The target was the dimerisation domain of a plant O-methyltransferase-type protein from the lamiids. Its binding site combined a patch of helices and their connecting loop with a pair of strands joined by an exposed turn.

Target sequence: MGPSANIQLPTQAEEERNCTYAMQLMSSSVLPVVLHSTIQLDVFEILAKDKATKLSALEIVSHMPNCKNPDAATMLDRMLYVLASYSLLDCSVVKEENGVMKRVYVLGTM

Starting antibody Fv: VH: EVQLVESGGGLVQPGRSLKLSCLASGSTSGIGPMKWIRQAPGKGLEWVASIGPLGGGIYYADTVKGRFTISRDNARNTLYLQMTSLRSEDTALYYCAAGVLDENGFIRTFWGPGTVVTVSS VL: EIVLTQSPTTMAASPGEKVTLNCLASSSVEGITWYQQKSGASPKLWIYGTSDLASGVPNRFSGSGSGTSYSLAISSMEAEDVATYYCLHTDDNYLSTFGAGTKLELK

Predicted structure:
Amino acid sequence: MGPSANIQLPTQAEEERNCTYAMQLMSSSVLPVVLHSTIQLDVFEILAKDKATKLSALEIVSHMPNCKNPDAATMLDRMLYVLASYSLLDCSVVKEENGVMKRVYVLGTM
Amino acid sequence: EVQLVESGGGLVQPGRSLKLSCLASGSTSGIGPMKWIRQAPGKGLEWVASIGPLGGGIYYADTVKGRFTISRDNARNTLYLQMTSLRSEDTALYYCAAGVLDENGFIRTFWGPGTVVTVSS
Amino acid sequence: EIVLTQSPTTMAASPGEKVTLNCLASSSVEGITWYQQKSGASPKLWIYGTSDLASGVPNRFSGSGSGTSYSLAISSMEAEDVATYYCLHTDDNYLSTFGAGTKLELK
């Protein structure tokens, strides 16, 4: 069995490769990073529970049991809007009884 | 149009438990968040608990936190309120309310007629 | 959490009189909803988004306000307007806060 990666500190050459990789990621299209993050957060699984039900970012975050970041819904809404701009989600605007407008999302046509 | 009907109210002694149900019928496909709201005799409206469209986002009034549990079964179109450690101040008419999204993007709240809970020795 | 204070607690008005009911929020809110409740009935949505009348609400009703101060007005009181009126705020987590209500009676 090979050694665990957690046992070693990176060498100078490994640090250089890691830095190069990070710079390549920062130069990448926003969509792949957003898609990877939303898959890791199970966003598509949450929306798939009922494909007819439209959810706000806050409602989606409410299904994430360990999400304690107070800005999570705002950050997720930005990512969902990117996905919607690529037609991976459908986005619409709804009006609450108090007059507030919010974005809601559902899976795109499959 | 959505119709809501509550059931499960009754007369109970302090410290006992009751479970309320609210059945939604009619055009139920647009039902989103649901709530329990109560009204003590001769008093105003008091929010009790809320639950999000798919069972997430559960919140309680401080007066009931730790004693009441809201839940929903969307397959049966039913909202529940499990009440424990009941007190005389929990005596009220309990309303079920649902937010329903219409074709115009407006969310409207529909109310049931309520079920009476009386907590008395 | 938001506290809504309604005033007056009870008001009586003659037919044709102008009526104004007030709702004061403990901190600034984006908007207020008003409900009408008649004796023995479930509450009905009356005014939403501070100033928009719900379907079927007579044009003699109006809503106004911003920040912490909101009101419901009736330009000319009618007998069918006898009810208790509640202001309501619901936040993003669907936590709802009701005012204590104003009971409007006919003189």

All structures and binding outcomes here were computed by a model, not measured. Residues are numbered sequentially along each chain, without an antibody numbering scheme.

In the starting design, heavy-chain CDR-H2 lay against the helical patch, while CDR-H3 paired its backbone with target Lys95. Target Glu97, in the turn, sat between the antibody chains and hydrogen-bonded to both. Each round mutated the best design so far, called the template.

## Round 1: Leu101Lys and Gly49Leu

Heavy-chain Leu101Lys with light-chain Gly49Leu sharply reduced predicted binding. Leu101 had rested against target Val94, and Gly49 had shared a backbone hydrogen bond with target Glu97. The variant could not be placed reliably, but a charge beside valine or added bulk beside the turn could have been responsible.

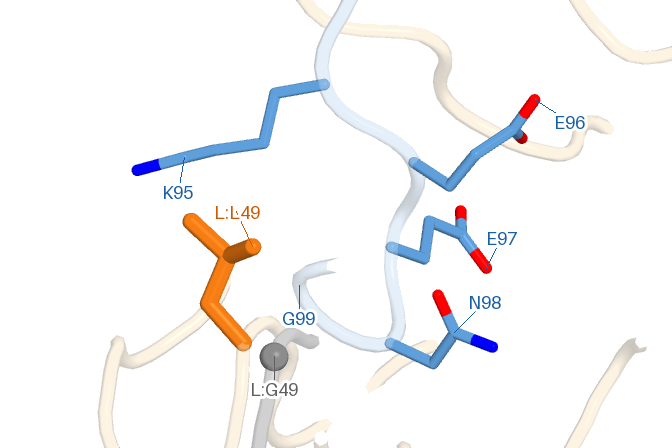
Light-chain Gly49Leu near target Lys95 to Gly99, with the old side chain gray, the new one orange and target residues blue. Here and below, any dashes link polar atoms that lie close in one sampled model; the text counts only contacts that most of the models share.

## Round 2: Gly56Ala and Asn93His

Computed binding went up with heavy-chain Gly56Ala and light-chain Asn93His. Gly56 in CDR-H2 had only grazed target Ser62 and His63, whereas alanine packed against both. In CDR-L3, histidine similarly firmed up a marginal contact with target Leu58. Heavy-chain Leu54 also gained contact with target His63. Either mutation may have helped by filling space along the helix, and both entered the template.

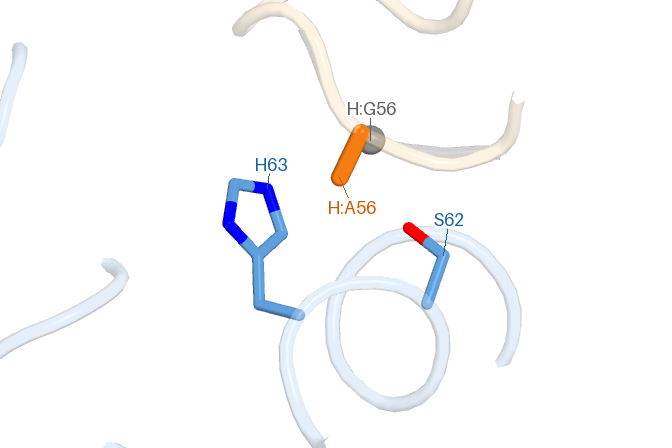
Heavy-chain Gly56Ala beside target Ser62 and His63.

## Round 3: Leu101Gln and Thr33His

Pairing heavy-chain Leu101Gln with light-chain Thr33His was computed to be strongly unfavorable. Glutamine kept the contact with target Val94, but histidine lost the hydrogen bond from Thr33 to the backbone of target Glu97. The ring probably fitted poorly where a small hydroxyl group had served, although neither mutation was tested alone.

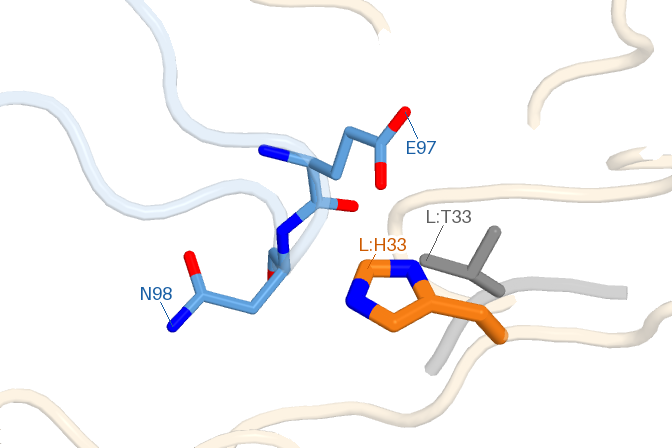
Light-chain Thr33His beside target Glu97 and Asn98.

## Round 4: Leu54Met

Heavy-chain Leu54Met was inferior by the score. Leucine had touched target Thr53, Leu55 and His63; methionine kept the first two and reached Lys49 and Asp50, but left His63. A flexible side chain extending toward charged residues may have been a poor trade for compact packing.

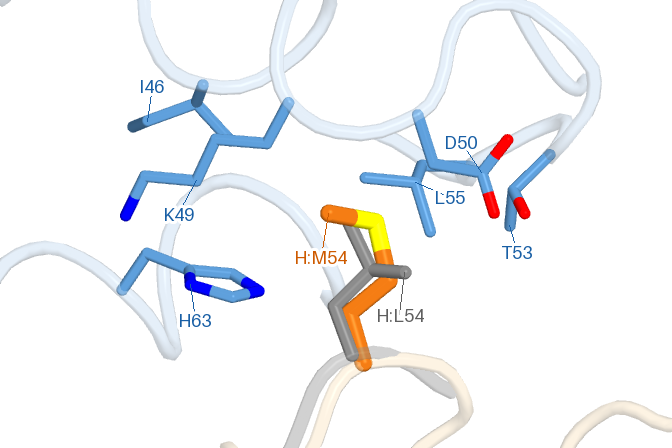
Heavy-chain Leu54Met among target Lys49, Asp50, Thr53, Leu55 and His63.

## Round 5: Thr109Asp

With heavy-chain Thr109Asp, computed binding went down steeply. This CDR-H3 threonine had hydrogen-bonded to target Glu97 through both backbone and side chain. No dependable complex emerged, but repulsion between aspartate and that glutamate was a likely cause.

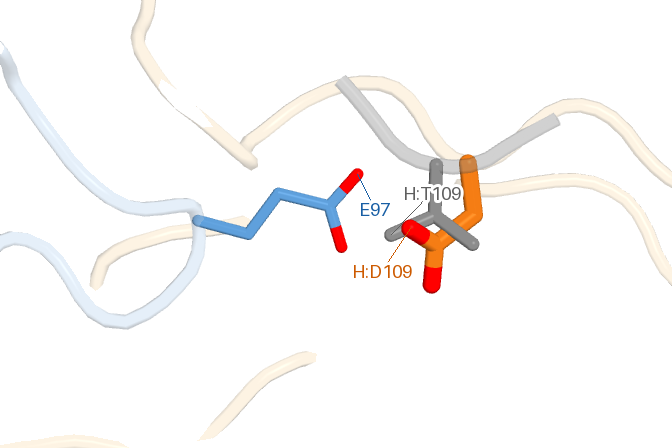
Heavy-chain Thr109Asp, overlaid on the template's pose, beside target Glu97.

## Round 6: Leu54Phe and Ile107Val

The heavy-chain mutations Leu54Phe and Ile107Val greatly reduced predicted binding. Phenylalanine retained leucine's partners and added target Asp50. Valine kept the backbone bond to target Lys95 but packed against Glu96 instead of Val94, and heavy-chain Phe106 lost its contact with Lys95. Either the bulky ring or loosened CDR-H3 packing could have been costly.

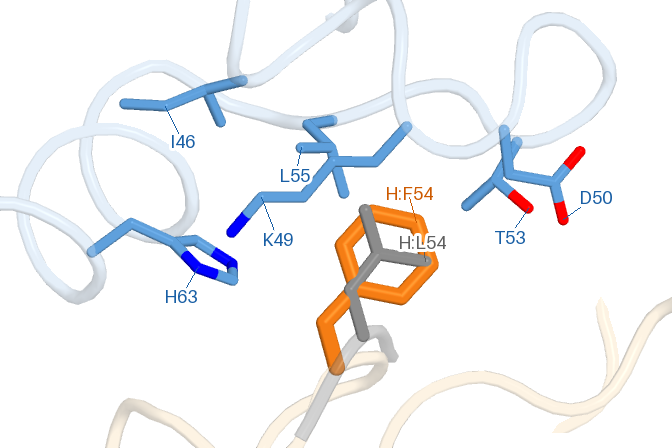
Heavy-chain Leu54Phe among target Asp50, Thr53, Leu55 and His63.

## Round 7: Gly31Leu and Asp92Phe

Light-chain Gly31Leu and Asp92Phe made a design far inferior by the score. Gly31 had sat at the edge of target Asn98, and Asp92 against target Leu58. Both replacements were larger and may have crowded the interface, though the modelled arrangement was too uncertain to tell.

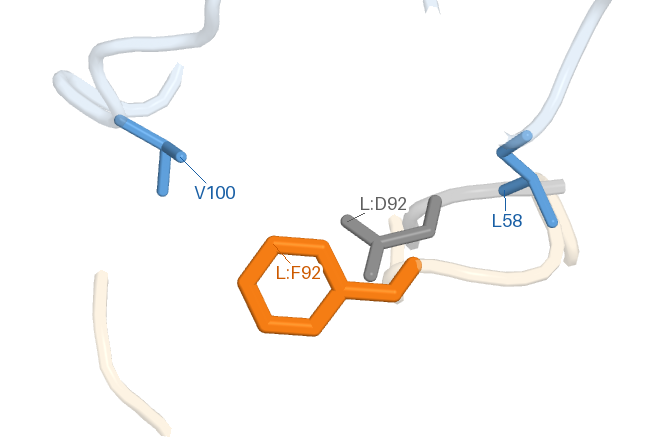
Light-chain Asp92Phe, overlaid on the template's pose, near target Leu58 and Val100.

## Round 8: Ile107Thr

Predicted binding was essentially unchanged by heavy-chain Ile107Thr. Threonine gave up the packing against target Val94 while preserving the backbone hydrogen bond with Lys95, suggesting that this hydrophobic contact was dispensable. The template kept isoleucine.

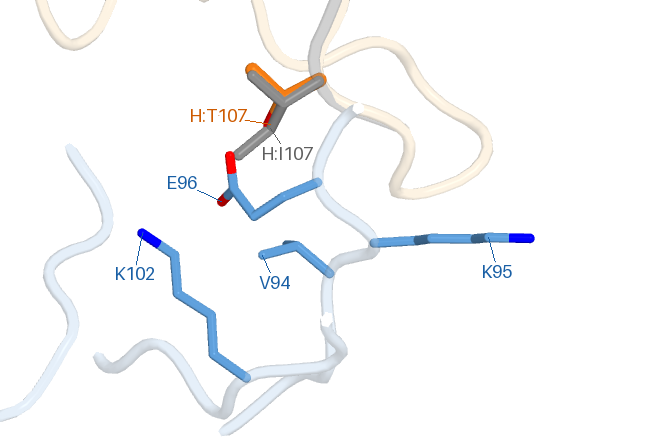
Heavy-chain Ile107Thr near target Val94, Lys95 and Glu96.

## Round 9: Phe106Trp

Heavy-chain Phe106Trp left computed binding about level. Phenylalanine had leaned on target Lys95, and tryptophan extended that contact to Glu96, Glu97 and Gly99. Covering more of this polar turn brought no evident benefit, and the mutation was not kept.

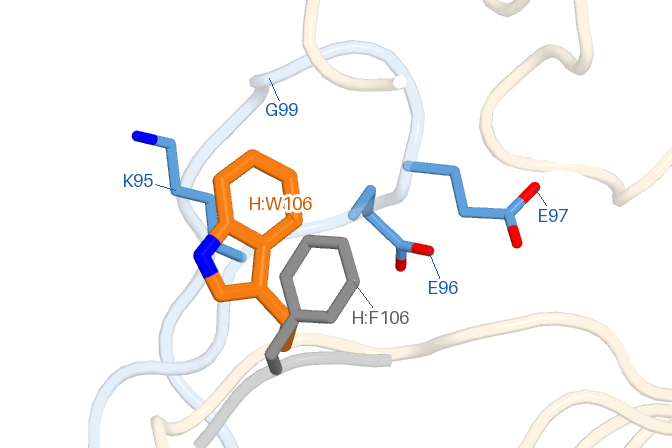
Heavy-chain Phe106Trp beside target Lys95, Glu96, Glu97 and Gly99.

## Round 10: Leu54Tyr and Arg108Ser

Together, heavy-chain Leu54Tyr and Arg108Ser were computed to be highly unfavorable. Leu54 had nestled into the helical patch, while Arg108 had only brushed target Glu97. The variant gave no trustworthy pose. An oversized ring at position 54 would fit round 6, but losing a positive charge near the glutamate could also have mattered.

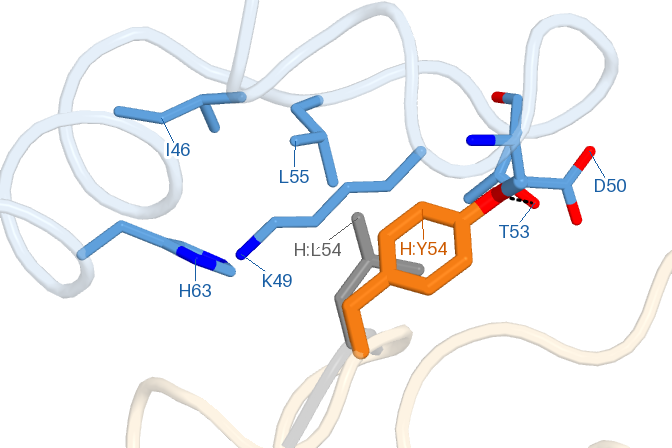
Heavy-chain Leu54Tyr among target Thr53, Leu55 and His63.

## Round 11: Pro53Ser and Gly105Phe

Computed binding fell a long way with heavy-chain Pro53Ser and Gly105Phe. Proline had packed against target Leu55 and Glu59, and glycine had bonded to the backbone of target Lys95. With the new complex unresolved, a less rigid CDR-H2 and a crowded CDR-H3 both remained possible explanations.

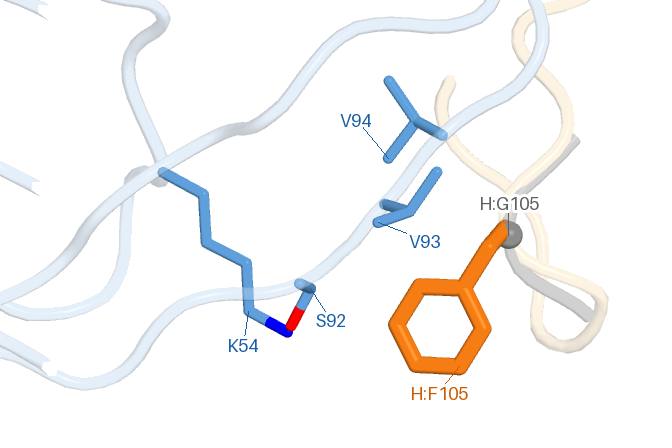
Heavy-chain Gly105Phe near target Lys54, Ser92, Val93 and Val94.

## Round 12: Leu101Gln and Gly105Arg

Heavy-chain Leu101Gln with Gly105Arg was roughly equivalent by the score, so the template stood. Glutamine still touched target Val94, and arginine joined it there while keeping the backbone bond to Lys95. Position 105 therefore did not seem to require glycine. The result also pointed toward light-chain Thr33His as the problem in round 3, unless arginine was masking a cost of glutamine.

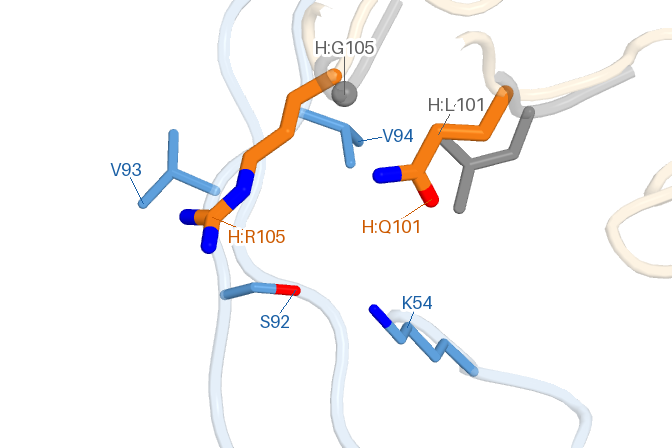
Heavy-chain Gly105Arg and Leu101Gln near target Lys54, Ser92, Val93 and Val94.

## Round 13: Arg108Ile and Tyr48Leu

Predicted binding was much reduced by heavy-chain Arg108Ile with light-chain Tyr48Leu. The framework tyrosine had lain against target Glu97, with the arginine at the glutamate's fringe. No convincing pose was found, but two aliphatic replacements plausibly made these surroundings less hospitable to a negative charge.

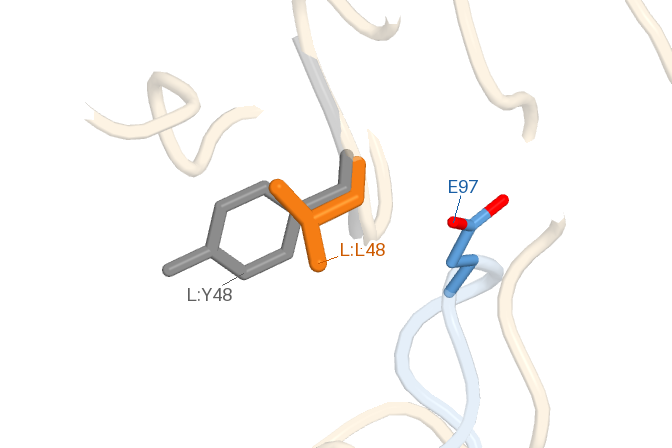
Light-chain Tyr48Leu, overlaid on the template's pose, beside target Glu97.

## Round 14: Ile107Arg

Heavy-chain Ile107Arg improved predicted binding. Arginine preserved the contact with target Val94 and the backbone bond to Lys95, and added packing and a salt bridge with Glu96. That pairing apparently outweighed the nearby positive charge of target Lys102. Since threonine had been neutral here, charge and reach probably mattered more than polarity alone. This became the template.

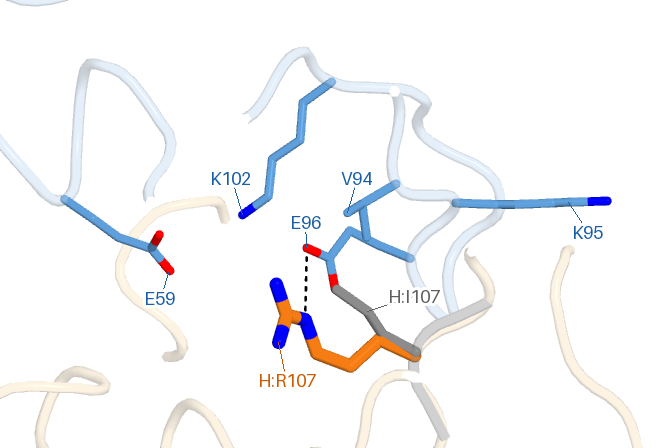
Heavy-chain Ile107Arg near target Val94, Lys95, Glu96 and Lys102.

## Round 15: Arg107Ile and Gly31Thr

The heavy-chain reversion Arg107Ile, combined with light-chain Gly31Thr, was far inferior by the score. The salt bridge to target Glu96 disappeared. Threonine gained packing and a hydrogen bond with target Asn98, but light-chain Glu30 lost contact with target Val100, and light-chain Thr33 lost its bond to Glu97. The missing charge and the disturbed CDR-L1 may both have contributed.

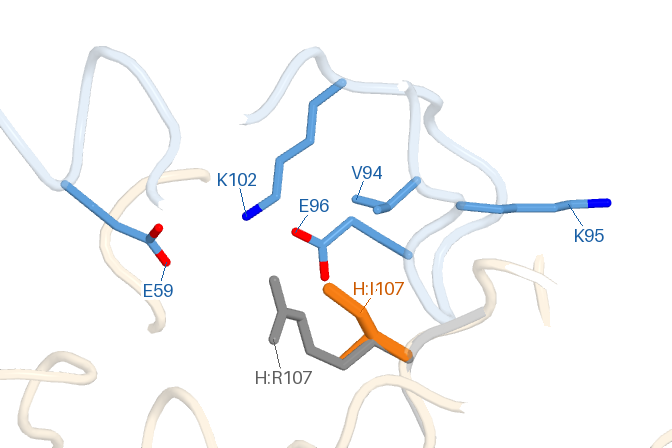
Heavy-chain Arg107Ile near target Val94, Lys95, Glu96 and Lys102.

## Round 16: Gly32Gln and Leu95Arg

Heavy-chain Gly32Gln with light-chain Leu95Arg was computed to be favorable, and both were kept. Neither position made steady contact with the target before or after. Nearby, heavy-chain Ile31 gained packing against target Asp50 and a backbone hydrogen bond to Thr53. Heavy-chain Pro53 exchanged target Glu59 for Thr53, while its neighbor Leu54 let go of Thr53 and Leu55. The benefit may have come indirectly from loop rearrangement, but the contacts did not reveal which mutation caused it.

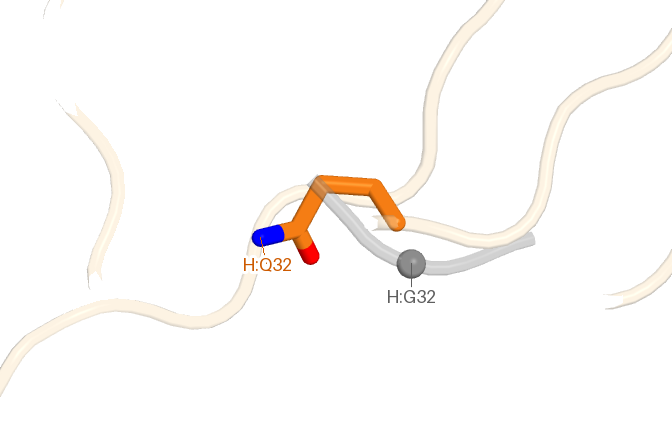
Heavy-chain Gly32Gln, with no target residue close enough to be drawn.

## What the predictions favored

The round 16 design was the best overall, far superior to the start by the score, with a confidently modelled interface. It carried heavy-chain Gly32Gln, Gly56Ala and Ile107Arg, plus light-chain Asn93His and Leu95Arg.

Final sequence: VH: EVQLVESGGGLVQPGRSLKLSCLASGSTSGIQPMKWIRQAPGKGLEWVASIGPLGAGIYYADTVKGRFTISRDNARNTLYLQMTSLRSEDTALYYCAAGVLDENGFRRTFWGPGTVVTVSS VL: EIVLTQSPTTMAASPGEKVTLNCLASSSVEGITWYQQKSGASPKLWIYGTSDLASGVPNRFSGSGSGTSYSLAISSMEAEDVATYYCLHTDDHYRSTFGAGTKLELK

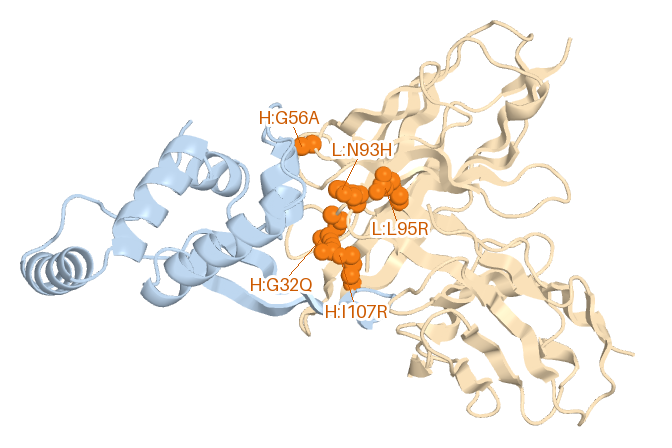
The final complex, with the target pale blue, the antibody pale orange and the mutated side chains as orange spheres.

The predictions favored an intact pocket around target Glu97: hydroxyl groups from heavy-chain Thr109 and light-chain Thr33 and Tyr35, alongside light-chain Tyr48 and Gly49. Along the strand, they favored backbone pairing from heavy-chain positions 105 and 107 to target Lys95, with a long, positive side chain at 107 to meet Glu96.

On the helical patch, the preferred designs kept heavy-chain Pro53 and Leu54 and added modest packing through heavy-chain Ala56 and light-chain His93. Those additions were tested only as a pair, as were heavy-chain Gln32 and light-chain Arg95.

The clearest things to avoid were an acid at heavy-chain 109 and methionine at heavy-chain 54. Paired mutations also argued against aromatic rings at 54, replacing heavy-chain Arg108, and extra bulk at light-chain 31, 33 and 49. Added contacts alone did not ensure better predicted binding, and every improved design preserved the hydrogen bonds around the target's turn.